# Reshaping a minibinder against a TetR family regulator

A phenylalanine on one helix of the target, a TetR family transcriptional regulator, meets side chains from both helices of a 65-residue minibinder. It belongs to a site that mixes hydrophobic patches with charged and polar residues.

Target sequence: MSPKTKFSKEEIVHAAFEIAKEEGFSGITARSVAKRLGCSVAPIYVNFANIDDLTAAVVERVFALSNELTAAQDGEDMFAKIGKASLEFARQYPVLFRELALQPNPYMASYESVEKAMVDAMGGDENMRDWSVEQRKRLFLKLRVFQTGLSAMVATGNIPAWLDEQGAEELLLEVGEELFRLQQMKREEER

Starting binder: SVQFNKQRAVKMFLEKAEQVKKNSERIRELEKEGGEENKKIIKELFKENQLLIYQMFMLYMIIVN

A model of the two together, with the target as the first chain:
């Protein structure tokens, strides 16, 4: 019989994930996790040097969940699958979505190198490998704006009553395809 | 209490970006060599890149928000 005061890293991460799902990442503390597990804080610090390490492990759990959501989506187009998974994430985890997507960021200007790395990585996609940097930047911004806006409406319940879950997914795919096709048409005209 | 450390998110993001770059270089090498077996490997590398780019997008949203 395993001791009740001994917990695996996976059990601790799961408890922290459930708290983050309910209250956001700021809800993850040694006390809150210990309370959920019914233990003292000691098993948590045996497994994690600090709360930031535990929070990082929860983020990895979110990525695993996002991979599962993406794998469950129909289609082979990277942006379509990401868009659908993003809507499903906003629907299932509205608190996490609001924390991840809608928090003010006073340090936005200091992340220009991160944006560049993202745009460069988009060139690893089969469909965009021959696009210019500017073409990738503009598409990324358009997709990000639309996806964030629609996901925010889903997460807050401020979506029109006539637009059901399937309709929201269809709209996201439609806009994404239209934006991608328009950019391809512009490229062909420039040849 | 204390928020998720954005510095760790940037590190994770950049590690994935490096892997995408490595996969893309490998794809170009395999395309030059040609052959049906290499076409299968290229497809798998593009699939891996799709997942990495998705994870990078998730991290990007954490970093900038």
């Amino acid at each position: 019989m395993s001791p009740k005061t001994k917990f695996s890293k996976e059990e601790i991460v799961h408890a922290a994930f459930e708290i983050a799902k309910e209250e956001g990442f700021s809800g993850i503390t040694a006390r809150s996790v210990a309370k959920r597990l019914g233990c003292s804080v000691a098993p948590i610090y045996v497994n994690f040097a600090n709360i930031d390490d535990l929070t990082a492990a929860v983020v990895e759990r979110v990525f695993a969940l996002s991979n599962e959501l993406t794998a469950a989506q129909d289609g082979e187009d990277m942006f379509a699958k990401i868009g659908k998974a993003s809507l499903e994430f906003a629907r299932q985890y509205p608190v996490l979505f609001r924390e991840l997507a809608l928090q003010p960021n006073p340090y936005m200007a200091s992340y220009e190198s991160v944006e560049k790395a993202m745009v460069d990585a988009m060139g690893g996609d089969e469909n965009m490998r021959d696009w210019s940097v500017e073409q990738r930047k503009r598409l990324f911004l358009k997709l990000r704006v639309f996806q964030t806006g629609l996901s925010a409406m889903v997460a807050t319940g401020n979506i029109p009553a006539w637009l059901d879950e399937q309709g929201a997914e269809e709209l996201l795919l439609e806009v994404g395809e239209e934006l991608f096709r328009l950019q391809q048409m512009k490229r062909e005209e420039e040849r | 209490s204390v928020q998720f450390n954005k510095q760790r998110a940037v590190k994770m993001f950049l590690e994935k970006a490096e892997q995408v770059k490595k996969n893309s270089e490998r794809i170009r090498e395999l395309e030059k060599e040609g052959g049906e077996e290499n076409k299968k490997i290229i497809k798998e590398l593009f699939k891996e890149n799709q997942l990495l780019i998705y994870q990078m997008f998730m991290l990007y949203m954490i970093i900038v928000n």

All structures and binding outcomes here are computed rather than measured.

That phenylalanine, target Phe63, initially touches binder Met12 in the first helix and Met58 and Leu59 in the second. Each round makes substitutions in the binder and compares the result with the running best.

## Round 1: Phe13→Val/Met58→Tyr

Phe13→Val/Met58→Tyr is predicted to render the binder neither more nor less potent. In the first helix, Phe13 lies against target Val114, Ala117 and Met118, whereas the smaller valine reaches only Val114. In the second helix, position 58 trades target Phe63 for Ser66. The changes may each be harmless or may offset one another. The starting design remains the running best.

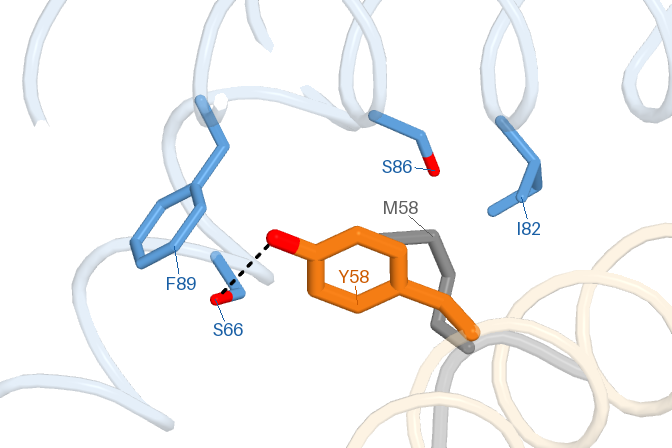
Met58→Tyr near target Ser66, Ile82 and Phe89, with the old binder overlaid on the new pose, the old side chain gray, the new one orange and target residues blue. Throughout, dashed lines are the polar contacts of just the one model drawn; the description keeps to bonds found in a majority of the models.

## Round 2: Phe46→Ile/Ile53→Leu

With Phe46→Ile/Ile53→Leu installed, the design is expected to prove an inferior binder. Both positions lie in the second helix. Phe46 spans target loop residues Asp125, Glu126 and Arg129, while isoleucine touches only Glu126. Leu53 keeps its predecessor's contacts with target Ala121 and Asp125. Binder Glu31 also comes close to target Glu126, a possible source of repulsion. Neither substitution can be singled out, and both are dropped.

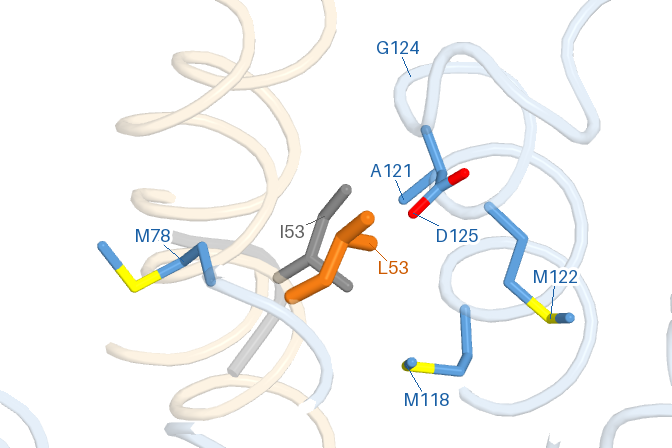
Ile53→Leu among target Met118, Ala121, Met122 and Asp125.

## Round 3: Phe13→Trp/Gln50→Asp

The Phe13→Trp/Gln50→Asp form is predicted to grip the target less tightly. Beforehand, Phe13 rests on target Val114, Ala117 and Met118, and Gln50, in the second helix, on target Met78. The variant cannot be placed reliably, so contacts cannot explain the result. It is set aside.

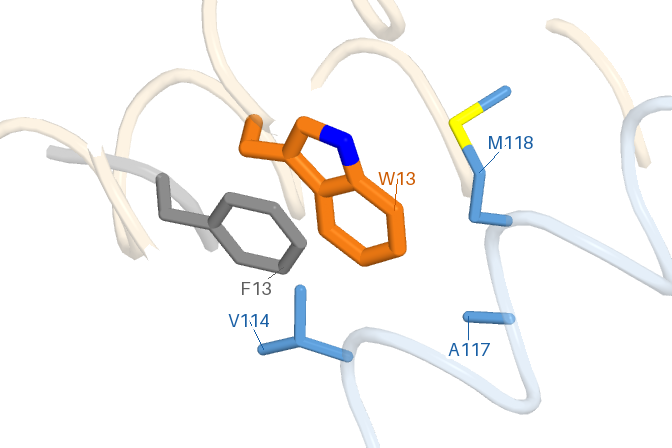
Phe13→Trp with target Val114, Ala117 and Met118.

## Round 4: Phe46→His/Ile62→Met

Phe46→His/Ile62→Met renders the binder less potent in the prediction. Histidine puts a more polar ring where Phe46 meets the target loop, and flexible methionine replaces the branched Ile62, which touches target Leu100 from late in the second helix. The modelled arrangement is too uncertain to say what either new side chain does, and neither is kept.

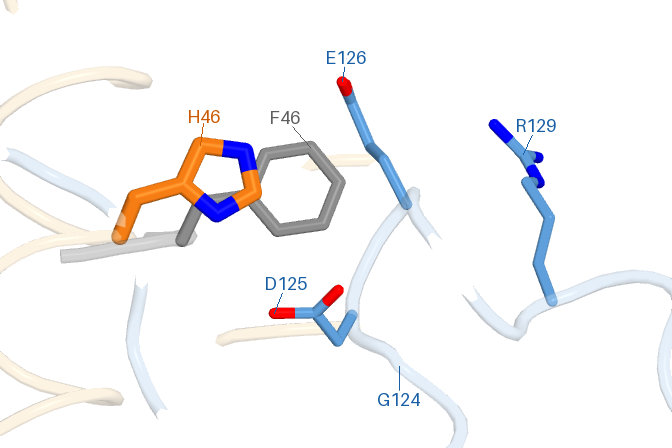
Phe46→His with target Asp125, Glu126 and Arg129.

## Round 5: Asn5→Val/Gln50→Arg

With Asn5→Val/Gln50→Arg installed, the design is predicted to be a superior binder. Early in the first helix, Asn5 touches target Asp52; valine instead settles against target Phe25 and Val59, a natural match for a nonpolar side chain. Arg50 preserves the contact with target Met78 and adds a salt bridge to Asp125. Meanwhile, binder Arg8 switches its salt bridge from target Asp53 to Glu60.

Hydrophobic packing and charge pairing may both contribute, but their shares are unknown. The pair is carried forward as the running best.

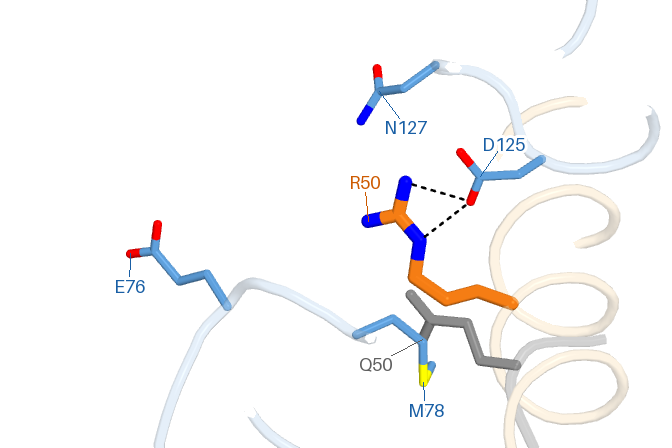
Gln50→Arg near target Glu76, Met78, Asp125 and Asn127.

## Round 6: Phe46→Asn

The Phe46→Asn form is computed to grip the target about as tightly. Asparagine gives up the ring's contacts with target Asp125 and Arg129 but stays against Glu126 and forms a hydrogen bond to it. On this charged loop, a polar interaction can apparently stand in for broader packing, which cautions against blaming rounds 2 and 4 simply on the loss of phenylalanine. The running best keeps Phe46.

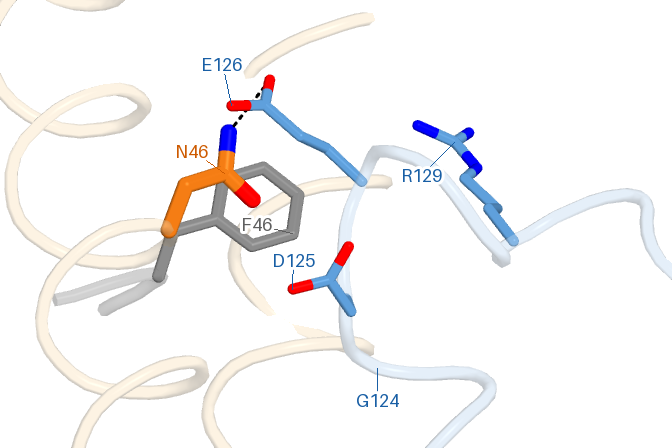
Phe46→Asn beside target Asp125, Glu126 and Arg129.

## Round 7: Arg28→Leu

Arg28→Leu leaves the binder's predicted potency essentially unchanged. Removing a positive charge near target Arg129 might seem useful, but this first-helix position only grazes that residue as either arginine or leucine. It is probably too peripheral to matter much, and Arg28 stays.

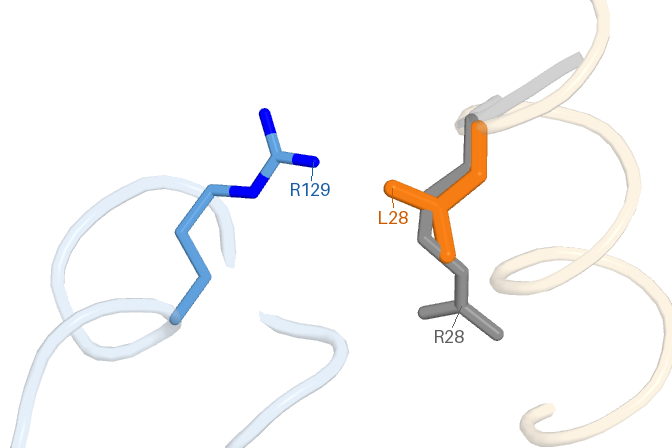
Arg28→Leu with target Arg129.

## Round 8: Val5→Thr

With Val5→Thr installed, the design is expected to be a roughly equivalent binder. Threonine has valine's branched shape, with a hydroxyl replacing one methyl group. It holds on to target Val59 but loses Phe25, and binder Val2 parts from target Glu99. Those two contacts thus appear dispensable here. The running best retains Val5.

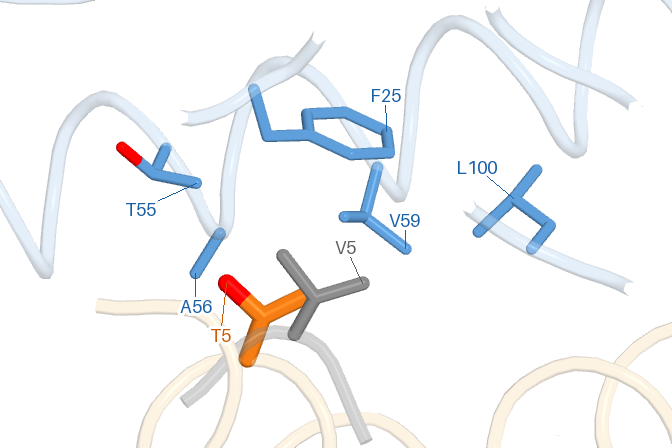
Val5→Thr near target Phe25, Thr55 and Val59.

## Round 9: Phe4→Leu/Ile63→Phe

The Phe4→Leu/Ile63→Phe form is predicted to grip the target far more tightly. At the end of the second helix, Ile63 touches target Tyr111 and Val114 and makes a backbone hydrogen bond to Asn105. The new phenylalanine occupies a different patch, formed by target Val62, Phe63 and Leu100. In the first helix, Phe4 lies on target Asp52 and Ala56, while leucine merely brushes Asp52.

The effects spread. Binder Gln3 gains a hydrogen bond to target Tyr107, and binder Lys6 one to the backbone of target Leu100, although binder Tyr60 loses its bond to target Arg144. Plausibly the aromatic ring anchors the helix end among hydrophobic neighbours while the smaller residue 4 lets the binder resettle, but neither substitution is tested alone. Both enter the running best.

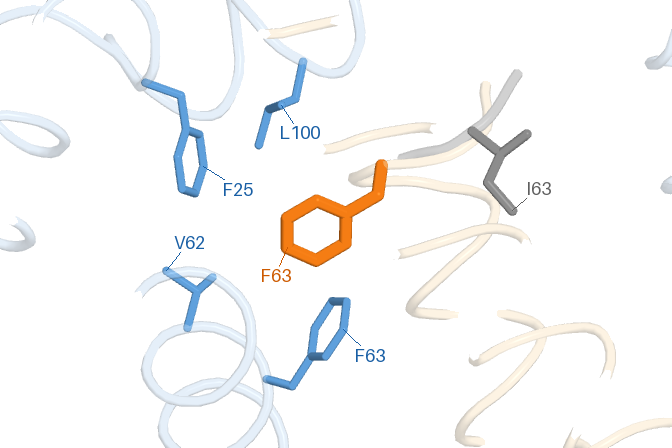
Ile63→Phe with target Phe25, Val62, Phe63 and Leu100, the old binder overlaid on the new pose.

## Round 10: Val20→Met/Tyr60→Arg

Val20→Met/Tyr60→Arg is predicted to render the binder far less potent. Position 20, in the first helix, touches target Ala121 either way. In the second helix, Tyr60 lies against target Val114, Phe140 and Arg144. Arginine keeps the first two contacts but brings its positive charge close to target Arg144. Repulsion in partly hydrophobic surroundings is a likely cause, although a cost from Met20 cannot be excluded. Both are discarded.

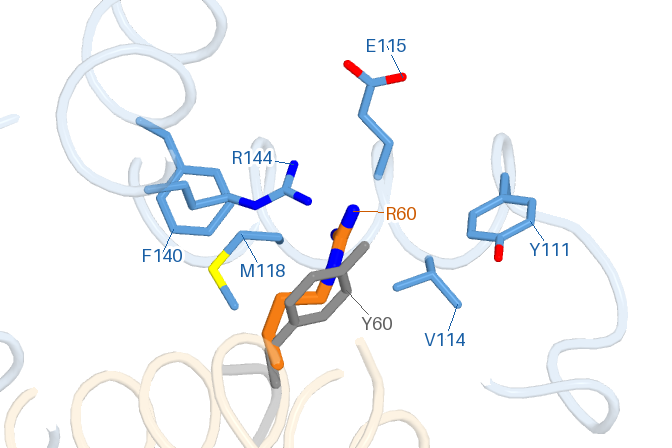
Tyr60→Arg among target Val114, Phe140 and Arg144.

## Round 11: Phe57→Trp

With Phe57→Trp installed, the design is expected to prove a superior binder. In the second helix, Phe57 contacts target Ile82, Phe140, Leu143 and Gln147. Tryptophan leaves Ile82, keeps the other three, adds target Met118 and Arg144, and forms a hydrogen bond to Gln147.

Its larger ring system carries an NH donor, which seems to suit a hydrophobic pocket that includes a glutamine. This lone substitution earns the credit and joins the running best.

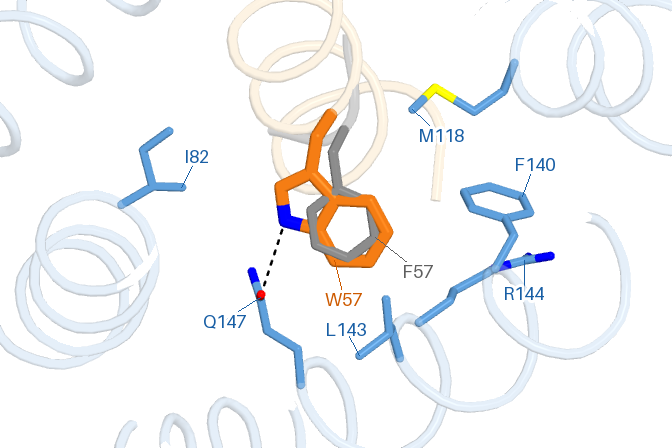
Phe57→Trp among target Met118, Phe140, Leu143, Arg144 and Gln147.

## Round 12: Phe13→Trp/Leu14→Tyr

The Phe13→Trp/Leu14→Tyr form is modelled as gripping the target less tightly. Trp13 adds target Ala117 to the existing contacts with Val114 and Met118. Its neighbour Leu14 scarcely reaches target Ala117, whereas tyrosine rests on it and forms a hydrogen bond to target Ser113.

Elsewhere, binder Met12 loses target Glu60, and binder Lys16 and Gln55 lose target Phe63. The added bulk may gain local contacts at the expense of the wider fit. The pair is not kept.

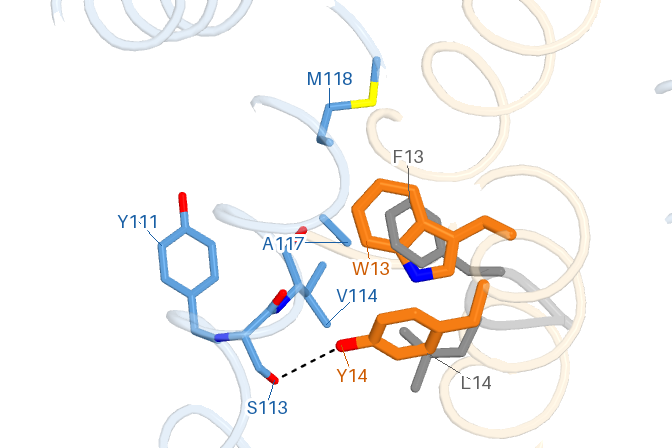
Phe13→Trp/Leu14→Tyr beside target Ser113, Val114, Ala117 and Met118.

## Round 13: Trp57→Leu

Trp57→Leu lowers the binder's predicted potency. Leucine still touches target Met118 and Phe140 but no longer reaches Leu143, Arg144 or Gln147, and the hydrogen bond to Gln147 disappears. Together with round 11, this suggests that the pocket rewards size and perhaps a hydrogen bond donor, beyond hydrophobicity alone. Trp57 stays.

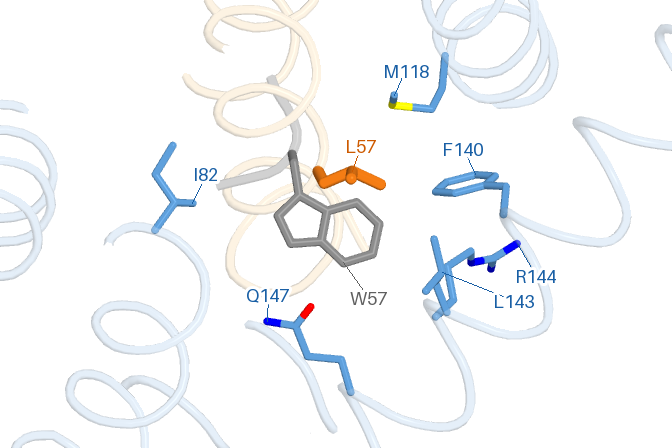
Trp57→Leu with target Met118, Phe140, Leu143 and Gln147.

## Round 14: Leu4→Pro/Asn65→Ile

With Leu4→Pro/Asn65→Ile installed, the design is predicted to be an inferior binder. In the running best, Leu4 now lies against target Asp52 and Thr55; proline hardly meets Asp52 and may also disturb the helix. The binder's terminal Asn65 forms hydrogen bonds to target Arg144 and Thr148, which isoleucine exchanges for glancing contacts with target Met108 and Val114. Binder Trp57 also loses its bond to target Gln147. Either substitution could be responsible, and both are dropped.

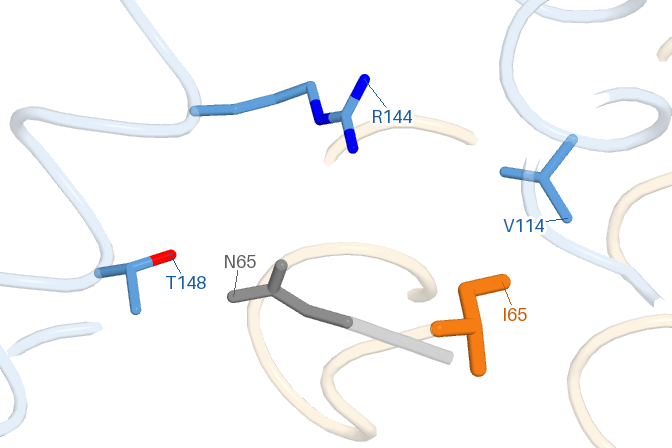
Asn65→Ile with target Val114, Arg144 and Thr148.

## Round 15: Phe63→Pro

The Phe63→Pro form of the binder is predicted to grip far less tightly. Binder Phe63 nestles among target Phe25, Val59, Val62 and Leu100, while proline touches only the target's own Phe63. Binder Lys6 loses its hydrogen bond to target Leu100, and binder Arg8 its salt bridge to target Glu60. Proline probably leaves the hydrophobic patch unfilled and, lacking a backbone NH, may distort the helix end. The running best is unchanged.

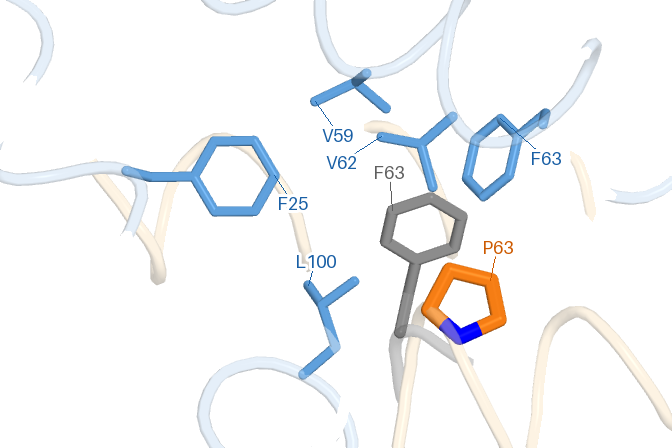
Binder Phe63→Pro with target Phe25, Val59, Val62, Phe63 and Leu100.

## What this target wants from a binder

The overall best is the design from round 11, predicted to bind far better than the start. It carries Phe4→Leu/Asn5→Val/Gln50→Arg/Phe57→Trp/Ile63→Phe, and its interface is modelled with confidence.

Final binder: SVQLVKQRAVKMFLEKAEQVKKNSERIRELEKEGGEENKKIIKELFKENRLLIYQMWMLYMIFVN

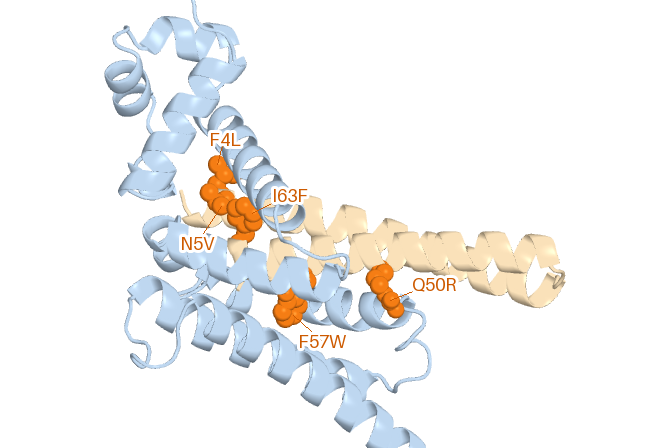
The whole final complex, with the target pale blue, the binder pale orange and side chains that differ from the start as orange spheres.

The predictions favor an aromatic core on the binder's second helix. Tryptophan at 57, reaching target Phe140 and bonding to Gln147, has the clearest support, outperforming both phenylalanine and leucine. Binder Phe63 fills the patch around target Val62 and Leu100, and binder Tyr60 lies against target Phe140 and Arg144.

Around that core, the favored design has leucine at 4, a small branched residue at 5 against target Val59, arginine at 50 opposite target Asp125, and a polar residue at 65 for target Arg144 and Thr148. These preferences rest mostly on paired substitutions and are less certain. Binder positions 28 and 46 tolerate leucine and asparagine, respectively.

The predictions disfavor a smaller side chain at binder position 57 and proline at 63. With the caution due to paired changes, they also argue against positive charge at 60, extra bulk at 13 and 14, and proline at 4 combined with a nonpolar residue at 65.